Antibody side chains at the surface of a crustacean hexosyltransferase

The surface covered by this antibody Fv was a helix on a crustacean hexosyltransferase, together with the loop after it and parts of nearby strands. Every structure and outcome here came from a model's prediction, and none from an experiment.

Target sequence: MEVRVLCWVMTQPKNHESKARHIKATWGRRCNILLFMSSVNDSSLPAIALPVGEGREHLWEKTREAFRYIYQRHFQDADWFFKADDDT

Starting Fv: VH: QVQLQQSGPGLVKPSQTLSLTCGISGDSINKIHTQWNWLRQSPSRGLEWLGRTPYFDGFDNDYAVSMKSRITINPDTSRNQFSLQLNSVTPEDTAVYYCARVAASKILGRRFRGVVWGRGTLVTVSS VL: QSVLTQPPSASGTPGQRVTISCSGSSSNIGRYYVNWYQQVPGKPPKLLIYYNNNRPSGVSDRFSGSKSGTSASLAISGLQSEDEADYYCEAKDSSNLEQVFGGGTKLTVL

Predicted starting complex, target first:
Amino acid sequence: MEVRVLCWVMTQPKNHESKARHIKATWGRRCNILLFMSSVNDSSLPAIALPVGEGREHLWEKTREAFRYIYQRHFQDADWFFKADDDT
Amino acid sequence: QVQLQQSGPGLVKPSQTLSLTCGISGDSINKIHTQWNWLRQSPSRGLEWLGRTPYFDGFDNDYAVSMKSRITINPDTSRNQFSLQLNSVTPEDTAVYYCARVAASKILGRRFRGVVWGRGTLVTVSS
Amino acid sequence: QSVLTQPPSASGTPGQRVTISCSGSSSNIGRYYVNWYQQVPGKPPKLLIYYNNNRPSGVSDRFSGSKSGTSASLAISGLQSEDEADYYCEAKDSSNLEQVFGGGTKLTVL
């Protein structure tokens, strides 16, 4: 029986090319599905544009919208759901 | 037991709007872990997924890219149904249209998937 | 024109084992679960296999699914005349999270 992991990584546009790409090239490879939660789409990561602004004052709202997006669309795609920040 | 009841006209003229409704019995449309889908099937194109309206503290919509400019899926909690509208139809839109419920559950650590299809509605687009 | 590629037909005699292939890409089968549907003419599809290799309640253990890389396979053992139907594979695709289907395989029991 295969155990599948979806990893969702909180990031922001300024970190796409540095921190997010590094994660994708390293430990992100162990994820069956890897998603980056951002405010700007980037299909190469992939990064998901959430309807929330960037900044610490939006962190809770951004986390809630990321959770909602994943639950609505990916609940069926994995057994474990691992949340990380882009500085992990 | 969940059942889906499809209704809507079987003949639509070109350039008009195709409208179908899928009524739900045995379940509520606003359930988490459940996705409400529209699909269609024709001899030339086979099975095509058109879109869904997933629920989690409100509804969203995901549409096939090819349909995105013409399609609307509307959930209706008061009537426990969801509808399909496809604008500006052509004869290429002639197909059997299906609604489908896709649900996930977990029992004793095992993951399950249930799919319930409506019986289908043949829609012919012709003058 | 289907995103997933299936042979258009397959055949076997009663009692034989038949396999139906489904070929995709890293954006669909390579990343997401594969499901299989059986469709008898005039009826809607019926879920036959889910999450690559699981059977819903009421589906015979003669049906099995497998997945390797970007391809999947449905196997039917102990072929029976009632297995004569169309078979479709399906998976999510990373592009817009669409559901994509194979073109279907018409199985004939000789």
């Amino acid at each position: 029986m295969e155990v599948r992991v979806l990893c969702w990584v909180m990031t922001q546009p300024k970190n796409h090319e540095s921190k997010a790409r590094h994660i994708k090239a390293t430990w992100g490879r162990r994820c069956n599905i890897l998603l980056f939660m951002s405010s700007v789409n980037d299909s190469s990561l992939p990064a998901i544009a959430l309807p929330v602004g960037e900044g610490r004052e939006h962190l809770w709202e951004k986390t809630r919208e990321a959770f909602r997006y994943i639950y609505q669309r990916h609940f069926q795609d994995a057994d474990w759901f691992f949340k990380a920040d882009d500085d992990t | 037991q969940v059942q889906l009841q499809q209704s809507g006209p079987g003949l639509v003229k070109p350039s008009q709007t195709l409208s179908l409704t899928c009524g739900i019995s045995g379940d509520s449309i606003n359930k988490i872990h459940t996705q409400w889908n529209w699909l269609r099937q024709s001899p030339s194109r086979g099975l095509e997924w058109l879109g869904r309206t997933p629920y989690f503290d409100g509804f969203d919509n995901d549409y096939a890219v090819s349909m995105k400019s013409r399609i609307t899926i509307n959930p209706d909690t008061s009537r426990n149904q969801f509808s399909l509208q496809l604008n500006s139809v052509t004869p290429e839109d002639t197909a059997v249209y299906y609604c489908a419920r896709v649900a996930a559950s977990k029992i004793l650590g095992r993951r399950f998937r249930g799919v319930v299809w409506g019986r289908g509605t043949l829609v012919t687009v012709s003058s | 024109q289907s995103v997933l590629t299936q042979p258009p037909s397959a055949s076997g005699t009663p009692g034989q084992r038949v396999t139906i292939s489904c070929s995709g890409s890293s954006s669909n089968i390579g990343r997401y679960y594969v499901n299989w549907y059986q469709q008898v003419p005039g009826k809607p599809p019926k879920l036959l296999i889910y999450y690559n290799n699981n059977r819903p309640s009421g589906v015979s253990d003669r049906f099995s699914g497998s997945k390797s890389g970007t391809s999947a396979s449905l196997a039917i053992s102990g072929l029976q005349s009632e297995d004569e139907a169309d078979y479709y594979c399906e998976a999510k695709d990373s592009s817009n999270l669409e559901q994509v289907f194979g073109g279907g395989t018409k199985l004939t029991v000789l």

Numbering runs sequentially along each chain, without an antibody scheme. Binder residues are marked heavy-chain or light-chain, and all others belong to the target. At the start, the heavy chain covered the helix around Arg68, Tyr71, Gln72 and Arg73 and reached loop residues Phe75, Gln76 and Asp79. The light chain lay mainly over Arg4, Ile33, His74 and Asp77. Each candidate was built from and compared with the baseline, the best design up to that point.

Heavy-chain D57E with light-chain Y32I reduced predicted binding. The tyrosine had rested against Ile33, His74 and Asp77, whereas isoleucine reached only Ile33. Either acid at heavy-chain 57 merely grazed Arg68, so the missing ring was the likelier cause.

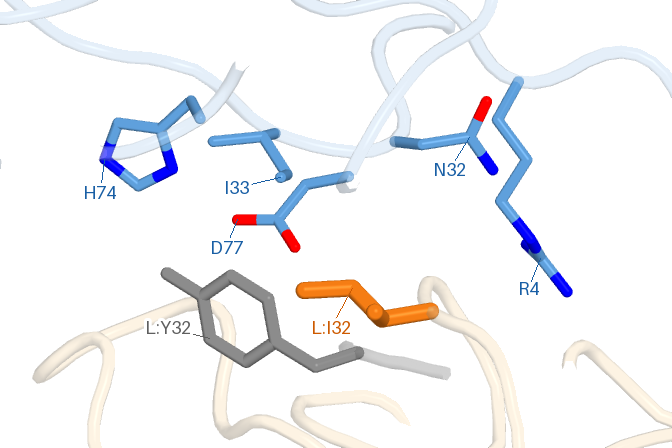
Light-chain Y32I near Ile33, His74 and Asp77, with the old side chain gray, the new one orange and target residues blue. These views use one predicted model apiece and draw its polar contacts as dashes; a bond that most other predictions lack is treated as absent in the text.

Heavy-chain P54L improved predicted binding and entered the baseline. Proline had touched only Gln72, while leucine lay against Arg73 as well. The longer hydrophobic side chain probably covered more of the carbon stems of these polar helix residues.

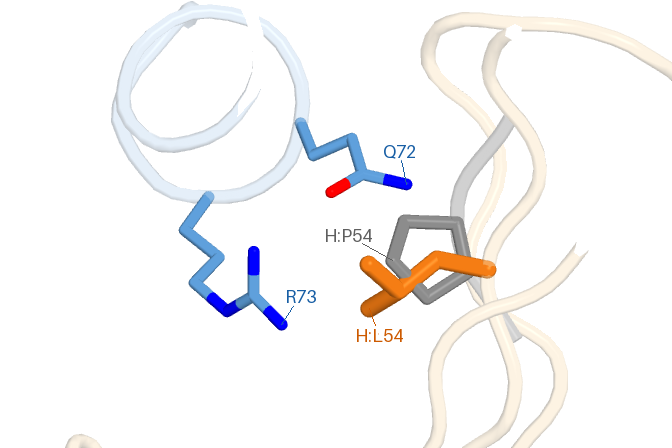
Heavy-chain P54L beside Gln72 and Arg73.

With heavy-chain F56S and D60S, predicted binding fell. Phenylalanine had spanned Phe67, Arg68, Tyr71 and Gln72, and serine kept only Gln72. The other swap removed salt bridges to Arg68 and Arg73, so either lost packing or lost charge could have been responsible.

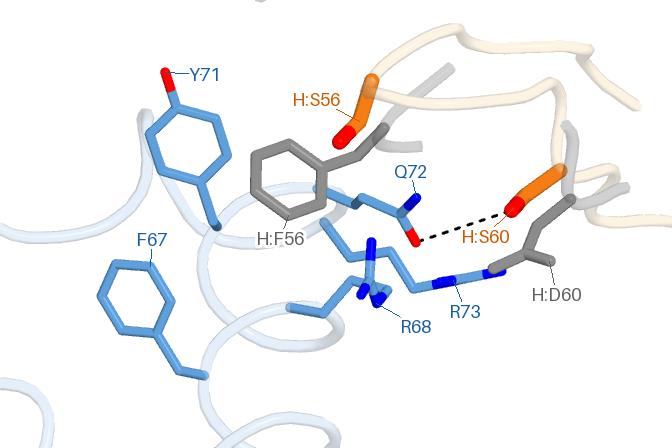
Heavy-chain F56S and D60S with Phe67, Arg68, Tyr71, Gln72 and Arg73.

Heavy-chain D60R alone reduced predicted binding. An acid that had paired with Arg68 and Arg73 became a positive charge beside Arg73, and heavy-chain Asp62 lost its own bridge to that arginine. Repulsion plausibly added to the cost.

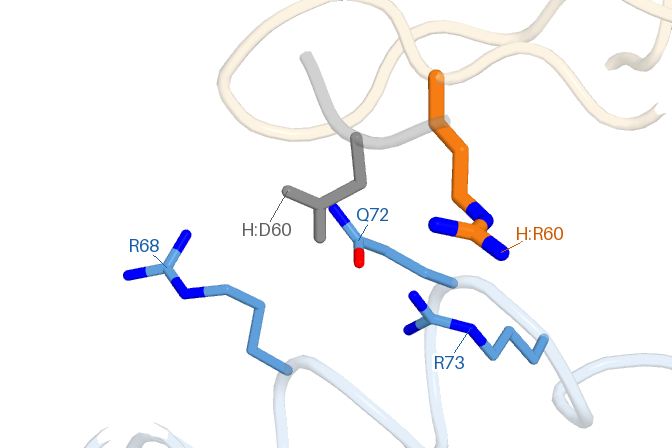
Heavy-chain D60R near Arg68, Gln72 and Arg73.

Heavy-chain D60N also lowered predicted binding. Asparagine, similar in size to aspartate, preserved the packing and hydrogen bond with Gln72 but neither salt bridge. That pointed to the charge itself, and a new bridge from heavy-chain Asp57 to Arg68 apparently did not compensate.

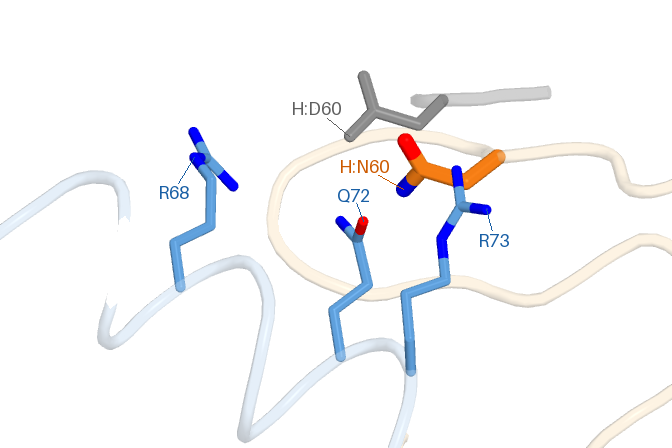
Heavy-chain D60N near Arg68, Gln72 and Arg73.

Pairing heavy-chain Y55F with light-chain R31H left predicted binding essentially unchanged. Either ring at heavy-chain 55 only brushed Gln72. Histidine gave up the arginine's contact with Ile33 but kept the hydrogen bond to Arg4, which came from the binder's backbone.

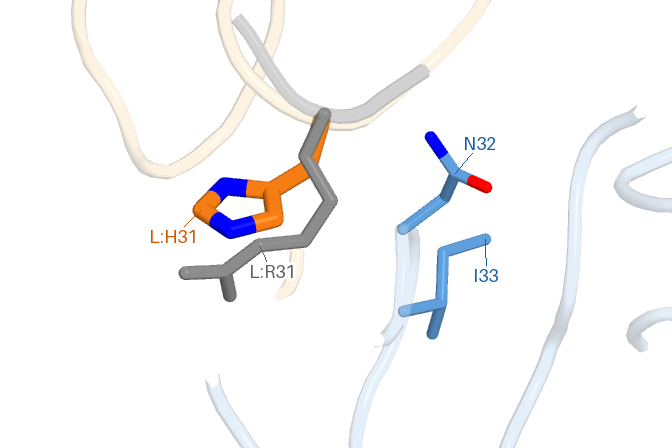
Light-chain R31H beside Asn32 and Ile33.

Light-chain Y32Q and L97F together sharply reduced predicted binding. Glutamine lost the tyrosine's packing against Ile33, His74 and Asp77. Leucine had met Tyr69, Arg73 and His74, while phenylalanine lay against Ile33, Leu35, Pro46 and His74. Its new hydrophobic contacts did not rescue the pair.

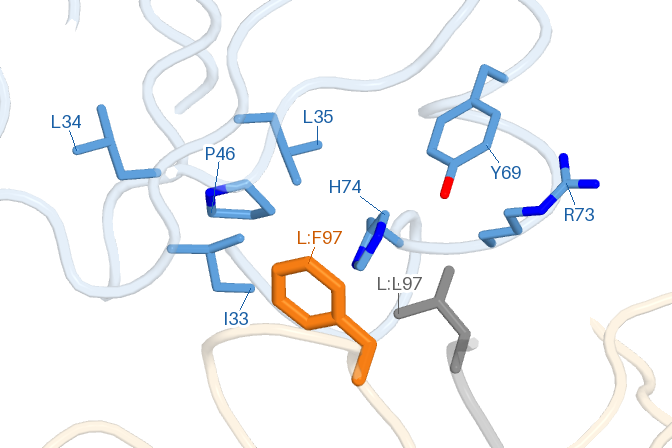
Light-chain L97F among Ile33, Leu35, Pro46, Tyr69, Arg73 and His74.

The candidate carrying heavy-chain L54Y and light-chain Y51S had lower predicted binding. The new tyrosine retained the leucine's contacts with Gln72 and Arg73 and added a hydrogen bond to Arg73, but serine lost the light-chain ring's contact with Gln76. That loss may have outweighed the new bond, though neither swap was tried alone.

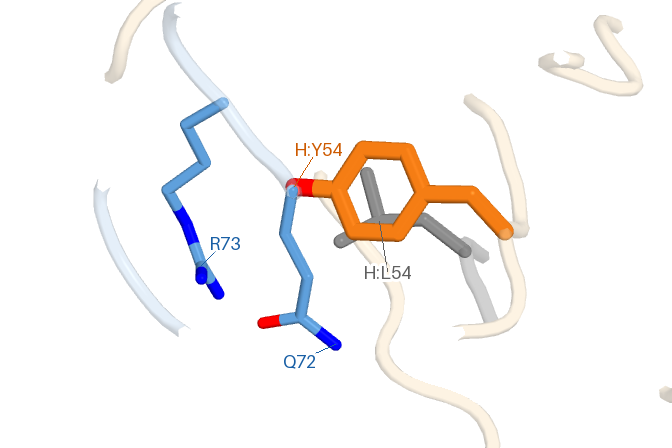
Heavy-chain L54Y beside Gln72 and Arg73.

Light-chain Y33N with light-chain L97S reduced predicted binding. Tyrosine had covered Arg4 and Asp77, and leucine had covered Tyr69, Arg73 and His74. Their small polar replacements hardly reached the target, suggesting that bulk mattered at one or both sites.

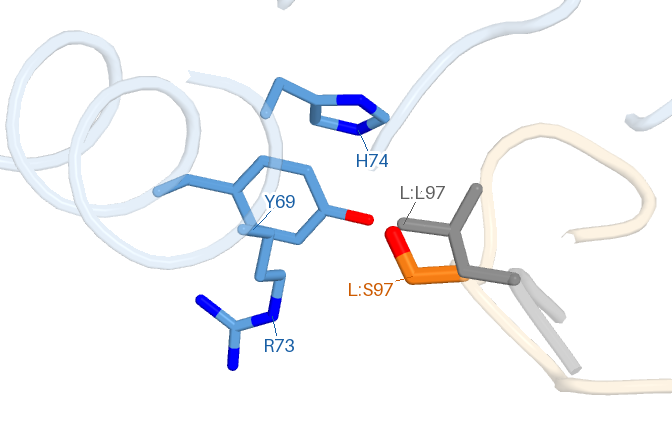
Light-chain L97S near Tyr69, Arg73 and His74.

After heavy-chain F56T, predicted binding dropped. Threonine still met Tyr71 and hydrogen-bonded to Gln72, but the contacts with Phe67 and Arg68 were gone. A polar bond seemed a poor exchange for a broad ring lying across the helix.

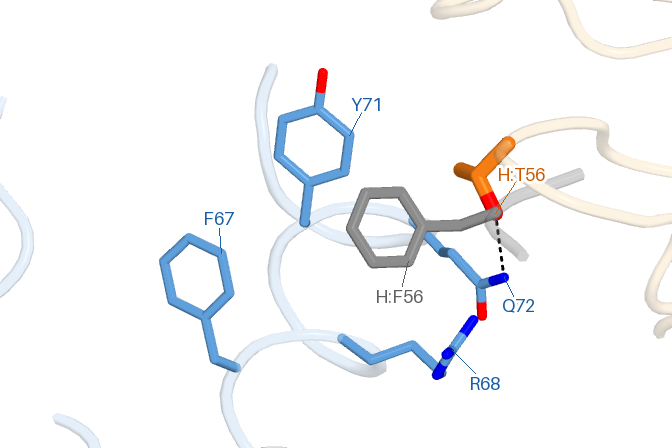
Heavy-chain F56T with Phe67, Arg68, Tyr71 and Gln72.

Heavy-chain I32L and S105G made no appreciable difference to predicted binding. Leucine sat more closely against Tyr71 than isoleucine had, while serine and glycine both just skimmed Phe75. These positions appeared tolerant of modest changes.

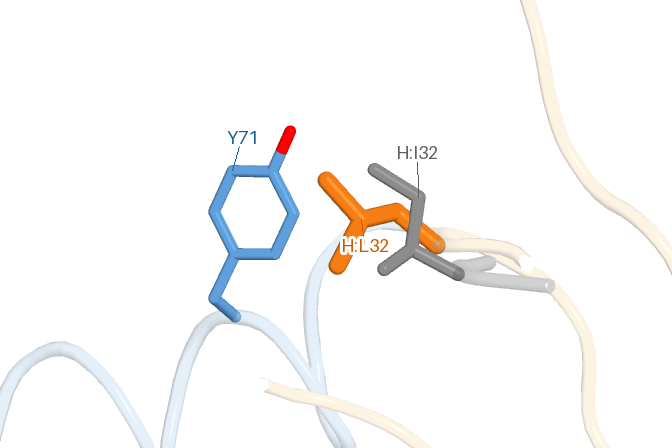
Heavy-chain I32L beside Tyr71.

Combining heavy-chain D60T and R113Q reduced predicted binding. Threonine held the hydrogen bond to Gln72 but lost the bridges to Arg68 and Arg73, while glutamine bonded to Gln76, which arginine had only grazed. The missing acid was again the likely explanation.

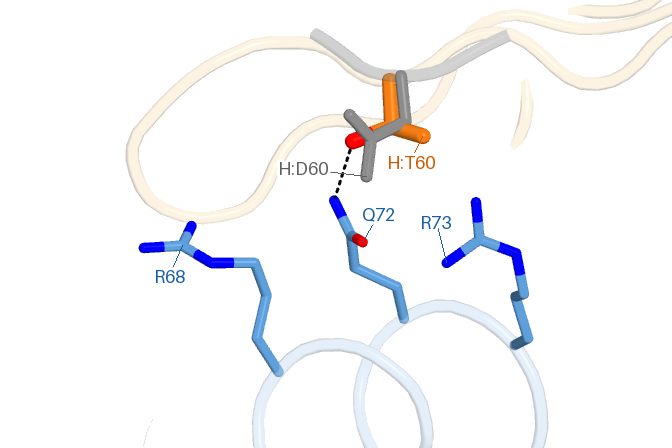
Heavy-chain D60T near Arg68, Gln72 and Arg73.

With heavy-chain R113S, predicted binding held steady. A marginal contact with Gln76 disappeared at no evident cost, which supported blaming heavy-chain D60T in the previous candidate.

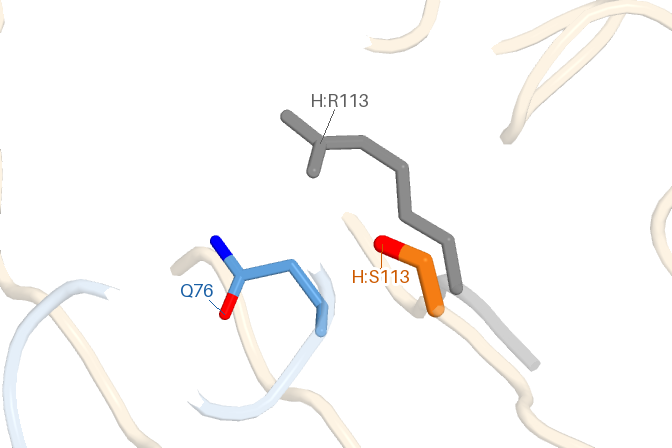
Heavy-chain R113S near Gln76.

Light-chain Y32R greatly reduced predicted binding. Arginine formed a salt bridge with Asp77 but surrendered the ring's packing against Ile33, His74 and Asp77. This single swap suggested that the site valued a broad, flat surface over a complementary charge.

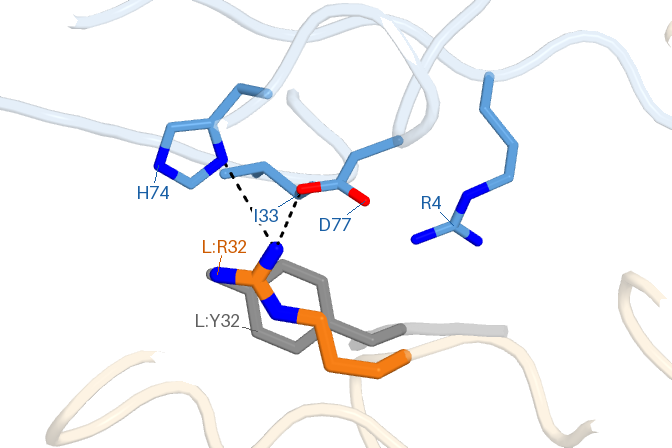
Light-chain Y32R with Arg4, Ile33, His74 and Asp77.

Heavy-chain G114A with light-chain Y32W greatly improved predicted binding, and both were carried forward. Neither glycine nor alanine made steady contact with the target. Tryptophan met Ile33, His74 and Asp77 just as tyrosine had, so the contacts alone did not explain the gain. Its larger ring may have filled the site better, although an indirect effect of alanine on its own loop remained possible.

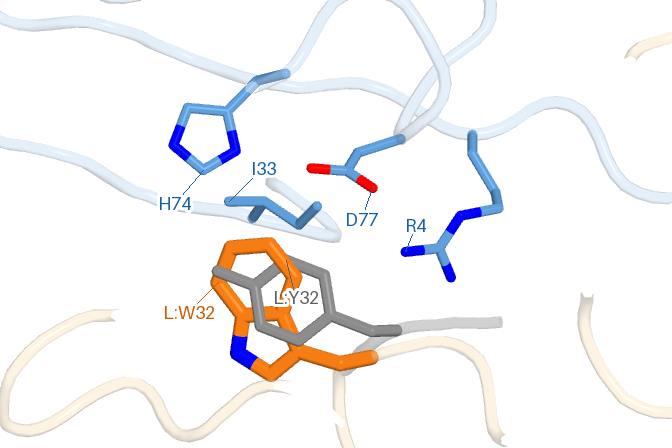
Light-chain Y32W with Arg4, Ile33, His74 and Asp77.

Adding heavy-chain G58R and light-chain R31T improved predicted binding, making this the new baseline. Where glycine had scarcely met the helix, arginine formed a salt bridge with Glu65, lay along Arg68 despite their like charges, and bonded to it through the binder's backbone. Threonine kept the backbone bond to Arg4 and traded a hydrogen bond to the Asn32 backbone for packing against Ile33. Nearby, heavy-chain Asp57 gained a bridge to Arg68 as heavy-chain Asp60 lost its bridge to Arg73. Either swap could have supplied the benefit.

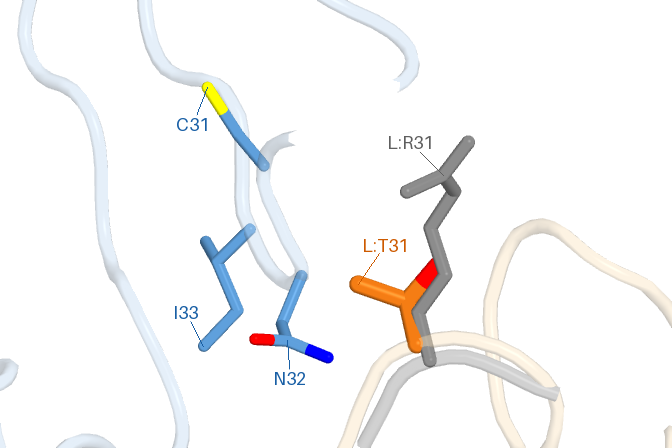
Light-chain R31T beside Cys31, Asn32 and Ile33.

Heavy-chain D60S with light-chain L97F cut predicted binding steeply. Serine turned the salt bridge with Arg68 into a hydrogen bond. Phenylalanine added Leu35 and Ile48 to the leucine's contact with Pro46, but light-chain Trp32 lost Leu35 and light-chain Thr31 lost Ile33. The lost charge probably hurt, and the bigger ring may have crowded its neighbors.

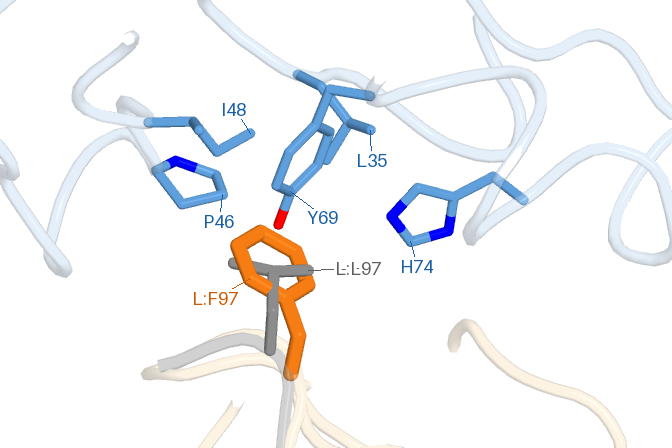
Light-chain L97F among Leu35, Pro46, Ile48, Tyr69 and His74.

The best design overall carried heavy-chain P54L, G58R and G114A with light-chain R31T and Y32W. Its predicted binding was greatly improved over the start, and its interface was modelled with confidence.

Final Fv: VH: QVQLQQSGPGLVKPSQTLSLTCGISGDSINKIHTQWNWLRQSPSRGLEWLGRTLYFDRFDNDYAVSMKSRITINPDTSRNQFSLQLNSVTPEDTAVYYCARVAASKILGRRFRAVVWGRGTLVTVSS VL: QSVLTQPPSASGTPGQRVTISCSGSSSNIGTWYVNWYQQVPGKPPKLLIYYNNNRPSGVSDRFSGSKSGTSASLAISGLQSEDEADYYCEAKDSSNLEQVFGGGTKLTVL

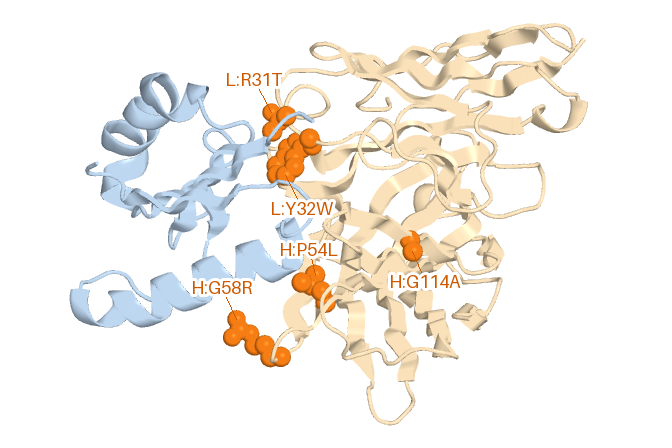
The final complex, with the target pale blue, the binder pale orange and side chains changed from the start as orange spheres.

Along the target helix, the predictions favored leucine at heavy-chain 54, the phenylalanine ring at heavy-chain 56 and aspartate at heavy-chain 60, facing the target's arginines. Over Ile33, His74 and Asp77, they favored a large aromatic at light-chain 32, with tryptophan best in the company of heavy-chain Ala114. Heavy-chain Arg58, reaching Glu65, and light-chain Thr31 were favored as a pair. Keeping light-chain Tyr33, Tyr51 and Leu97 looked prudent, though that evidence came only from double swaps. The predictions went against neutral or positive residues at heavy-chain 60, small polar ones at heavy-chain 56 and nonaromatic ones at light-chain 32, even when the replacement made a new hydrogen bond or salt bridge.